# Nanobody edits against a bacterial DUF523 protein

The target is a bacterial DUF523 domain-containing protein, possibly just one domain of it. Its site is mostly helical and mixes nonpolar and charged side chains.

Target sequence: MKKFLLSTCLAGENVRYDGGNNKIENAAFQRLVDAGLAVTACPEVDAGLSAPRRPCEIKGEGGGCAVLEGRAEVYGDDGQHLTEPFVKGAHMTLAKARENGCAAALLKHRSPSCGSTLIYDGTFSGVKIIGKGVTAALLAANGIRLFSEETLEEFLKYMEE

Starting nanobody: EVQLQASGGGLVQAGGSLRLSCAASGRTSSAAIMAWFRQAPGKEREFVTAIQAYTGETSYTDSVKGRFTISRDNAKNTVYLEMNSLKPEDTAVYYCATGRPYLTVDSYGEDDYDYWGQGTQVTVSS

Here is the predicted structure of the unmutated complex.
Amino acid sequence: MKKFLLSTCLAGENVRYDGGNNKIENAAFQRLVDAGLAVTACPEVDAGLSAPRRPCEIKGEGGGCAVLEGRAEVYGDDGQHLTEPFVKGAHMTLAKARENGCAAALLKHRSPSCGSTLIYDGTFSGVKIIGKGVTAALLAANGIRLFSEETLEEFLKYMEE
Amino acid sequence: EVQLQASGGGLVQAGGSLRLSCAASGRTSSAAIMAWFRQAPGKEREFVTAIQAYTGETSYTDSVKGRFTISRDNAKNTVYLEMNSLKPEDTAVYYCATGRPYLTVDSYGEDDYDYWGQGTQVTVSS
């Protein structure tokens, strides 16, 4: 049985920036979790950020990849510089995935850590751009296949193969 | 951009010990993997050891396992290489390096590393 990485908020833990969660309410998915196949991570909380906390966006071109390469930065909406904890959390999450043999990750969409296809543009105005969050970019660069709650059916098919 | 400053080399008798340091400055968020390479006279530069700055994970080439220990002081952004039970074949210029975010501690190729310190000479006499 293959294990997968799961954003902790999708498991129902209150680790969102606003203190909530994003629990997935799907019976087939819940069977995978109940079977012990999910390895949970919240890169931001795991790196020491609180829940609740200020919302964060990546500023600079290139999304999470640019952050990892030092060309972009992560800020809160209050101007706090948060690049270091985001990068720390990404590496902690990759290590957890490697330790547990995870070849796939089911990540929270649009997150500055976990967004797999879309992120916010750094203006705190609701504008979305194509890109990956910091953790998502690192996982993908290391060959981990990315899914989100918006591609849950594709993920479930992947797990049956 | 990351700058790396290596130091601590010297002359030592076989069986002796040395401690190398590599201090990182600049955009240290891109320095997730810190590695030591070495180049003996007339040979290609080869991987010695690496440490993951955030998790503490390490790896070592077989010839140094049990004799060398890599560690990191996160507060100083400095990586150390404790070299014990040194042998004449450990004689080399030692380089610290870091690179792209894709690296793991098992990234053994020098082409994976973008930023290099100046070398520090280690000479082990018999």

All structures and outcomes here are computed, with no affinity measured. Numbering is sequential along each chain, not antibody-style. Edited residues belong to the binder, and their contact partners to the target. Each variant is built on, and compared with, the best design so far.

## 1. Arg27Pro, Ser29Pro, Pro101Glu, Tyr102Phe

In CDR1, Arg27 and Ser29 graze the target around Gly70. In CDR3, Pro101 rests on Leu68 and Glu69, and Tyr102 on Ala141. This variant scores far below the start, with no reliable pose. Prolines may distort CDR1, or Glu101 may repel the target's Glu69.

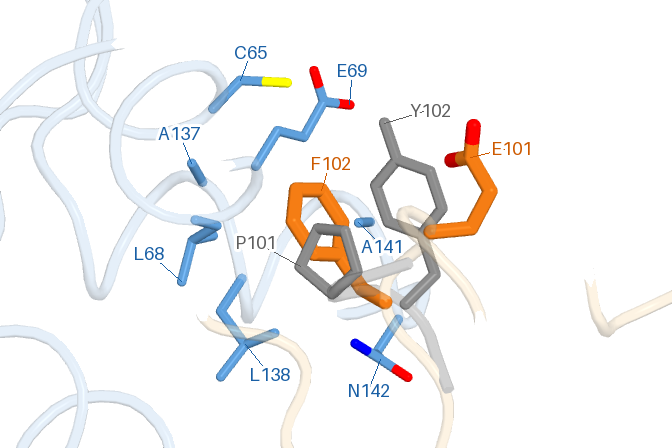
Tyr102Phe and Pro101Glu near target Leu68, Glu69 and Ala141, with old side chains gray, new ones orange and target residues blue. The close-ups each come from a single predicted structure, whose polar contacts are dashed; the text follows the consensus of the predictions, so the two can differ.

## 2. Ser29Leu, Asp106Gln

Ser29 brushes Val87 and its surroundings, while Asp106 in CDR3 forms a salt bridge with Arg98. The modelled interaction gets much weaker, and the pose is uncertain. Neutral glutamine cannot form that bridge, though leucine's bulk could also matter.

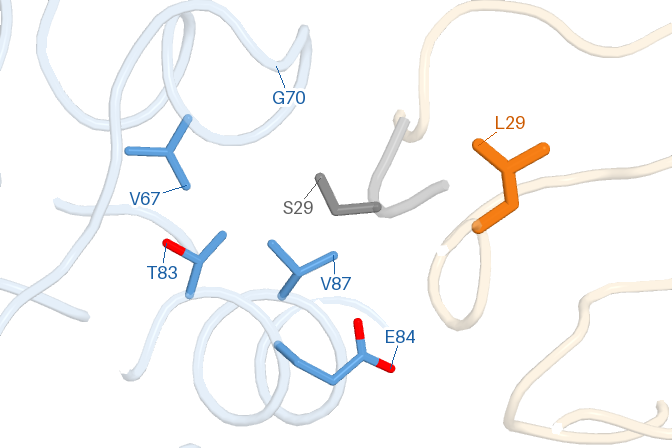
Ser29Leu, overlaid on the earlier pose, near target Val67, Glu84 and Val87.

## 3. Tyr102Phe

Tyr102 lies against Ala141. Removing its hydroxyl leaves the modelled interaction about unchanged, and the edit is not kept. Phe102 packs against Cys65, Leu68, Leu138 and Ala141, with a backbone hydrogen bond to Asn142. The hydroxyl seems dispensable in this largely nonpolar patch.

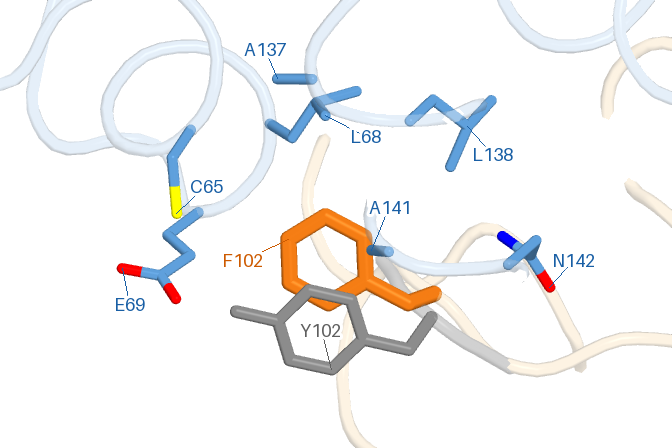
Tyr102Phe beside target Cys65, Leu68, Leu138 and Ala141.

## 4. Ala32Thr, Tyr54Thr

Ala32 in CDR1 touches His91, and Tyr54 in CDR2 covers Val87, Lys88 and His91. The variant scores far below the start and cannot be placed confidently. Threonine probably covers too little of this helix at 54, or crowds it at 32.

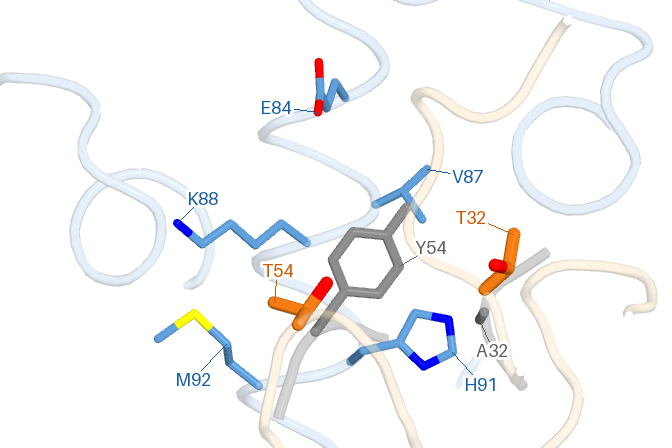
Tyr54Thr and Ala32Thr near target Val87, Lys88 and His91.

## 5. Ser30Gln

Ser30 in CDR1 sits against Glu69. With glutamine, the design scores about level with the start, which stays in place. Gln30 hydrogen-bonds to Glu69's backbone, perhaps exchanging one modest contact for another.

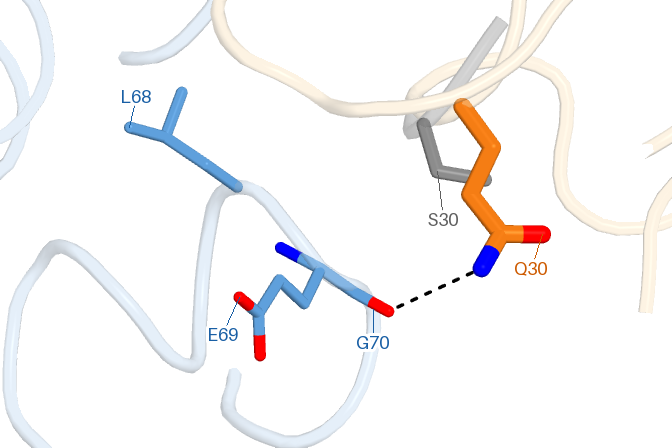
Ser30Gln beside target Leu68, Glu69 and Gly70.

## 6. Ala31Ser, Ala32Ser, Ile33Leu, Tyr102Phe

Ala31 and Ile33 in CDR1 have no lasting target contact; Ala32 touches His91, and Tyr102 touches Ala141. The modelled interaction gets much stronger, making this the best design so far.

Ser32 only grazes His91, and positions 31 and 33 still lack steady partners. Phe102 makes its variant 3 contacts and adds Glu69. The binder's Thr55 now reaches His91, and its Glu57 reaches Ala95. Since Tyr102Phe alone was neutral, the CDR1 edits probably contribute, perhaps by reseating the loops.

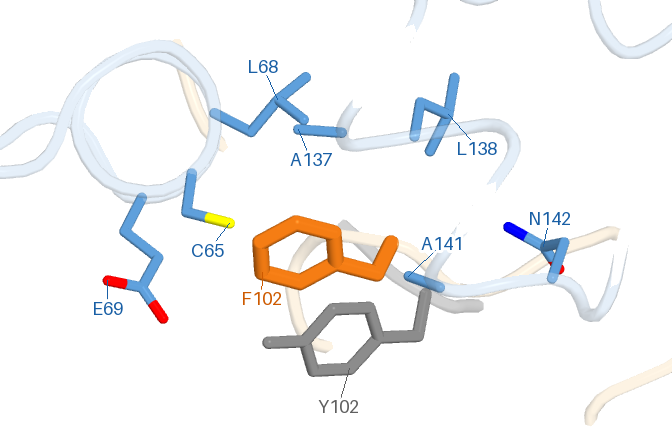
Tyr102Phe among target Cys65, Leu68, Glu69, Leu138 and Ala141.

## 7. Ser29Ile, Gln52His

Ser29 skims Val87, while Gln52 in CDR2 packs against His91 and hydrogen-bonds to it. The variant scores far below the best design so far, without a dependable pose. A rigid histidine may miss glutamine's hydrogen bond, or isoleucine may crowd CDR1.

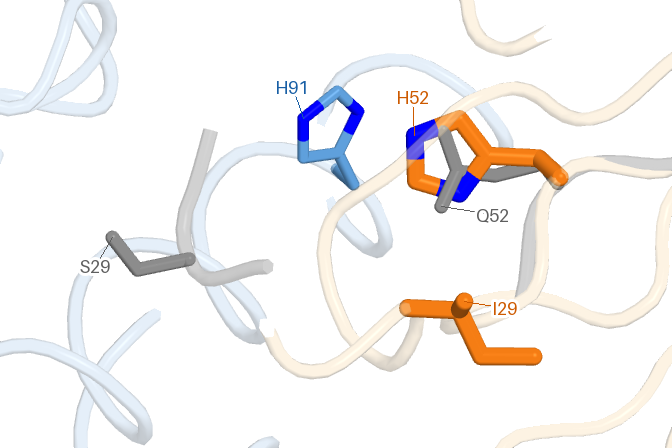
Gln52His and Ser29Ile, overlaid on the earlier pose, with target His91.

## 8. Asp111Glu, Asp114Asn

Neither CDR3 aspartate contacts the target steadily. The modelled interaction gets stronger, and both edits are carried forward. The new residues also lack steady partners, but the binder's Arg27 now packs against Gly70 and forms a salt bridge with Glu73. The effect is presumably indirect, through loop shape or reduced negative charge.

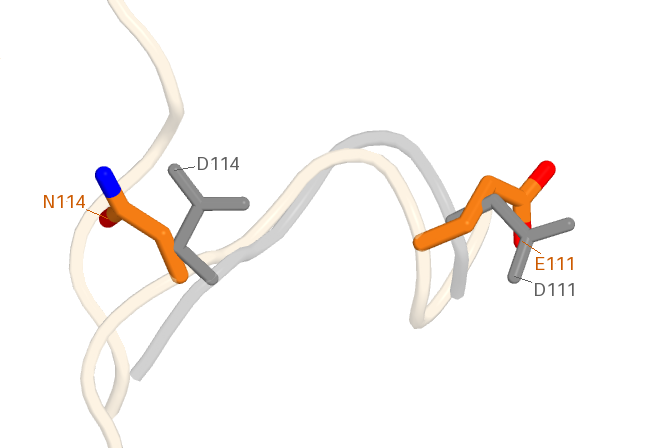
Asp111Glu and Asp114Asn, with no target residue close enough to draw.

## 9. Arg27Asn, Ser30Pro, Phe102Asp, Asp106Leu

Arg27 engages Gly70 and Glu73, Ser30 brushes the Glu69 region, Phe102 occupies the nonpolar patch, and Asp106 pairs with Arg98. Together the edits score far below the best design so far.

Asn27 loses contact, Pro30 meets Thr83 and Val87, Asp102 retains only Leu68, and Leu106 scarcely reaches Arg98. Lost salt bridges and lost ring packing could each contribute.

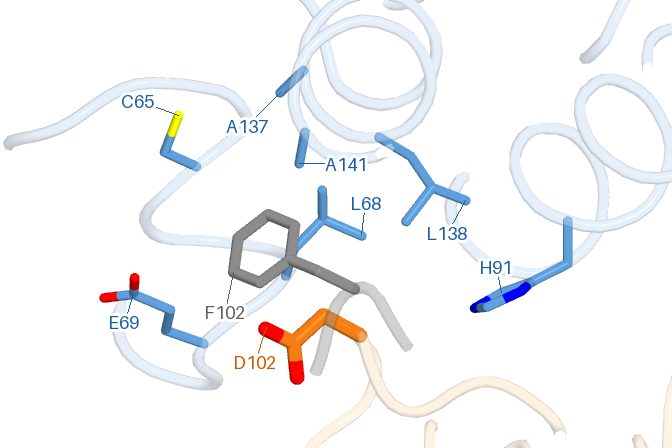
Phe102Asp near target Leu68, Leu138 and Ala141.

## 10. Ala53Trp

Ala53 in CDR2 has no steady partner on the target. Tryptophan scores above it, giving a new best design so far.

Trp53 has no steady partner either. However, the binder's Ser29 now packs against Val87 and its Ser32 hydrogen-bonds to His91, while its Arg27 lets go of Gly70 and Glu73, and its Glu57 of Ala95. The ring may brace neighboring loops, though the contacts do not settle this.

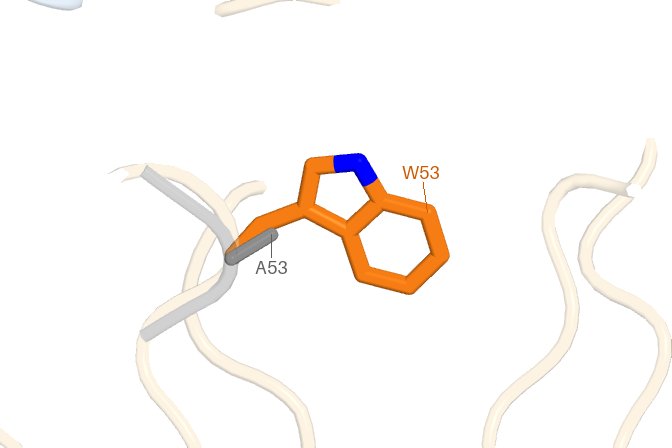
Ala53Trp, with no target residue near enough to show.

## 11. Phe102Thr

Phe102 spans Cys65, Leu68, Glu69, Leu138 and Ala141. With threonine, the modelled interaction gets much weaker. Thr102 keeps only Leu138 and Ala141, and the backbone hydrogen bond to Asn142 disappears. This single edit suggests that bridging the patch takes a large side chain.

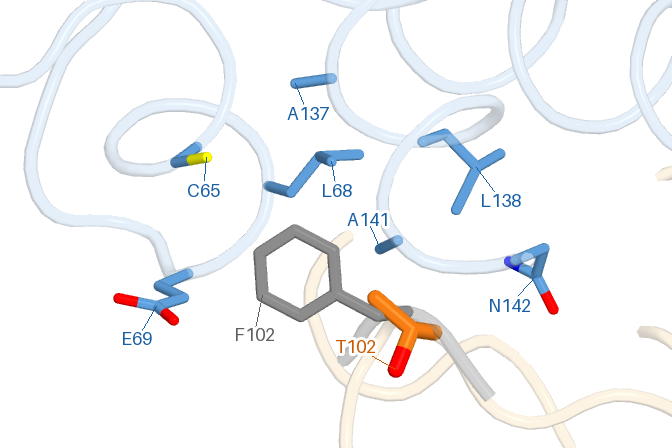
Phe102Thr amid target Cys65, Leu68, Leu138 and Ala141.

## 12. Ser29Asn, Ser30Lys, Thr104Leu, Asp106Trp

Ser29 touches Val87 and Ser30 touches Glu69. In CDR3, Thr104 hydrogen-bonds to Arg98, which also pairs with Asp106. The variant scores far below the best design so far, and no convincing pose emerges. Replacing these polar partners of the arginine with hydrophobic groups is a plausible cause, although the CDR1 edits may share responsibility.

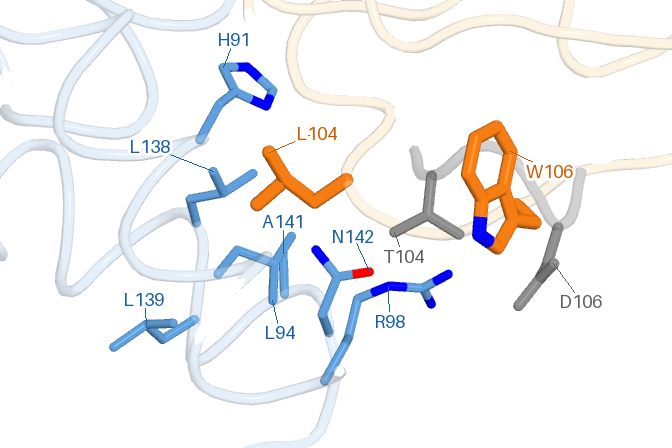
Thr104Leu and Asp106Trp, overlaid on the earlier pose, near target Leu94 and Arg98.

## 13. Ser29Thr, Phe102His

Ser29 rests on Val87, and Phe102 fills the nonpolar patch. The modelled interaction becomes far weaker. Thr29 meets Glu84 instead, and His102 holds only Leu68, through packing and a backbone hydrogen bond. A smaller, polar ring may suit the patch poorly, but neither edit is isolated.

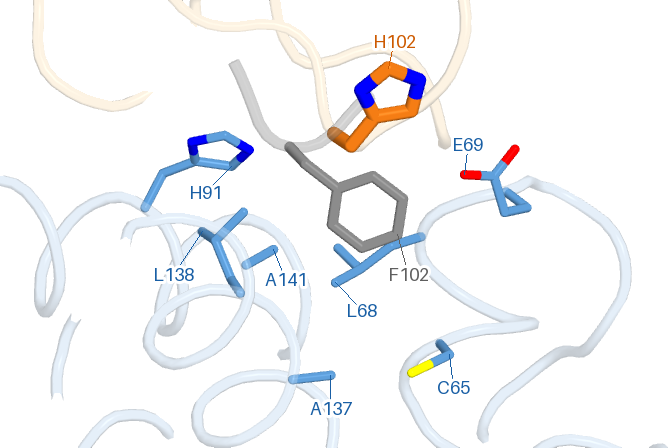
Phe102His near target Leu68, Leu138 and Ala141.

## 14. Gln52Asn

Gln52 both packs against and hydrogen-bonds to His91. Asparagine, one methylene shorter, scores below it. The hydrogen bond survives but the packing goes, and the binder's Pro101 loses Leu68. Reach appears to matter alongside the amide group.

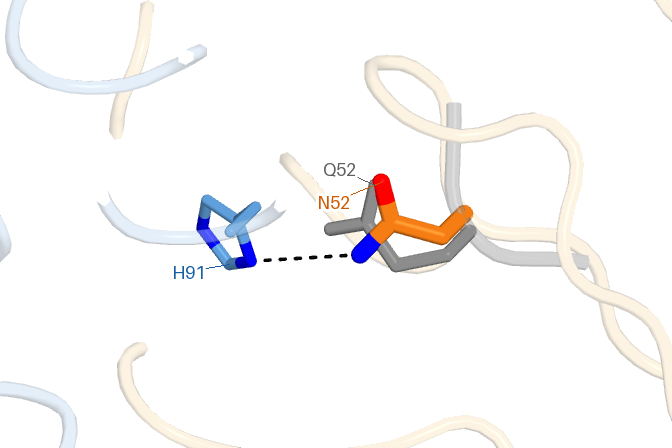
Gln52Asn beside target His91.

## 15. Ser30Tyr

Ser30 lies against Glu69. With tyrosine, the modelled interaction gets weaker. Tyr30 packs against Gly70 and Thr83 and hydrogen-bonds to Glu73, but the binder's Ser29 loses Val87. Flexible glutamine was tolerated earlier, so the rigid ring may displace CDR1.

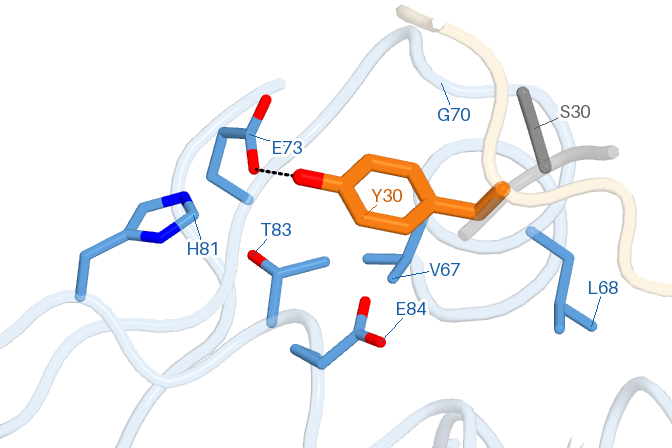
Ser30Tyr near target Gly70, Glu73 and Thr83.

## 16. Tyr54Asp

Tyr54 hydrogen-bonds to Glu84 and lies across Glu84, Val87, Lys88 and His91. Aspartate scores far below tyrosine. Asp54 touches only Lys88, the pose shifts, and the binder's Ser29 and Ser30 lose their packing. A short carboxylate probably cannot replace the ring's coverage, and it may repel the target's Glu84.

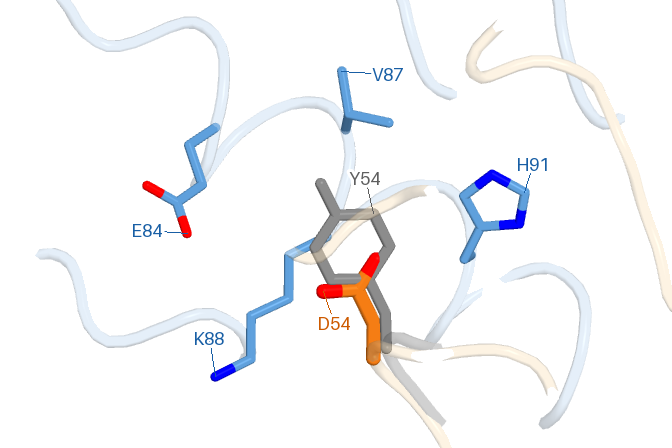
Tyr54Asp against target Glu84, Val87, Lys88 and His91.

## 17. Ser29Gly, Tyr54Val, Glu57Tyr, Phe102Asn

Ser29 touches Val87, Tyr54 covers the helix around Lys88, Glu57 in CDR2 forms a salt bridge with Arg98, and Phe102 occupies the nonpolar patch. The modelled interaction gets much weaker, leaving no trustworthy pose. Removing the rings at 54 and 102 together with a charge pair likely costs too much.

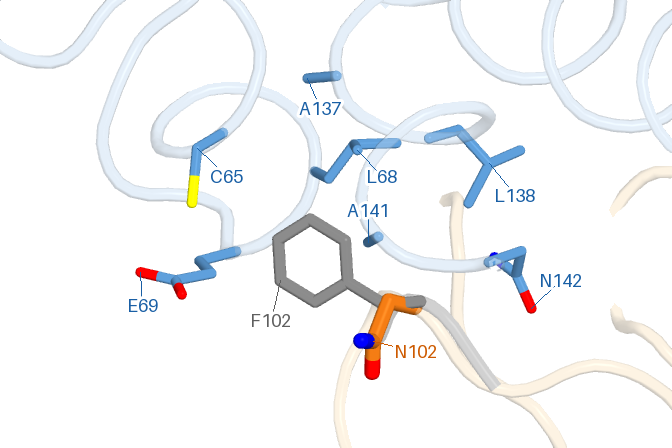
Phe102Asn near target Cys65, Leu68, Leu138 and Ala141.

## 18. Tyr54Trp, Thr55Glu

Tyr54 stretches from Glu84 to His91, while neighboring Thr55 packs against His91, Met92 and Ala95. This variant scores far below the best design so far, and its placement is uncertain. Tryptophan lacks the hydroxyl and may be too wide, while glutamate brings charge to a fairly nonpolar spot.

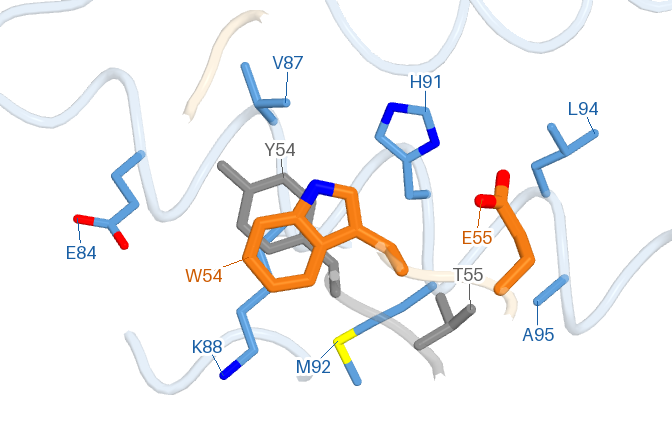
Tyr54Trp and Thr55Glu near target Glu84, His91, Met92 and Ala95.

## The resulting design

Variant 10 is the overall best, scoring far above the start with a confidently predicted interface. It carries Ala31Ser, Ala32Ser, Ile33Leu, Ala53Trp, Tyr102Phe, Asp111Glu and Asp114Asn.

Final sequence: EVQLQASGGGLVQAGGSLRLSCAASGRTSSSSLMAWFRQAPGKEREFVTAIQWYTGETSYTDSVKGRFTISRDNAKNTVYLEMNSLKPEDTAVYYCATGRPFLTVDSYGEEDYNYWGQGTQVTVSS

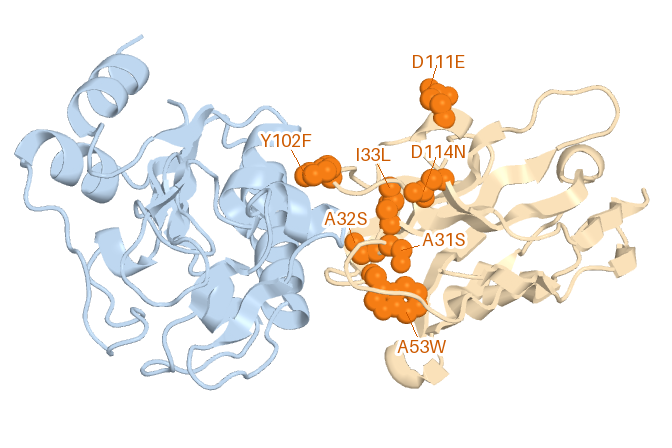
The final complex, with the target pale blue, the binder pale orange and side chains differing from the start as orange spheres.

## What this target wants

The predictions favor a large, mostly nonpolar ring at binder position 102, against the target's Cys65, Leu68, Leu138 and Ala141. They favor tyrosine at 54, along the target's Glu84-to-His91 helix. Around the target's His91, they prefer glutamine at 52, with small Ser32 and Thr55 alongside. The target's Arg98 is met by the binder's Glu57, Asp106 and Thr104, although these were never edited singly.

The predictions disfavor shrinking 52, 54 or 102 and placing tyrosine at 30. Ser29 is worth keeping, though it was only ever replaced alongside other edits. Residues without steady target contact also deserve attention, as the predicted gains from Trp53 and the Glu111/Asn114 pair suggest.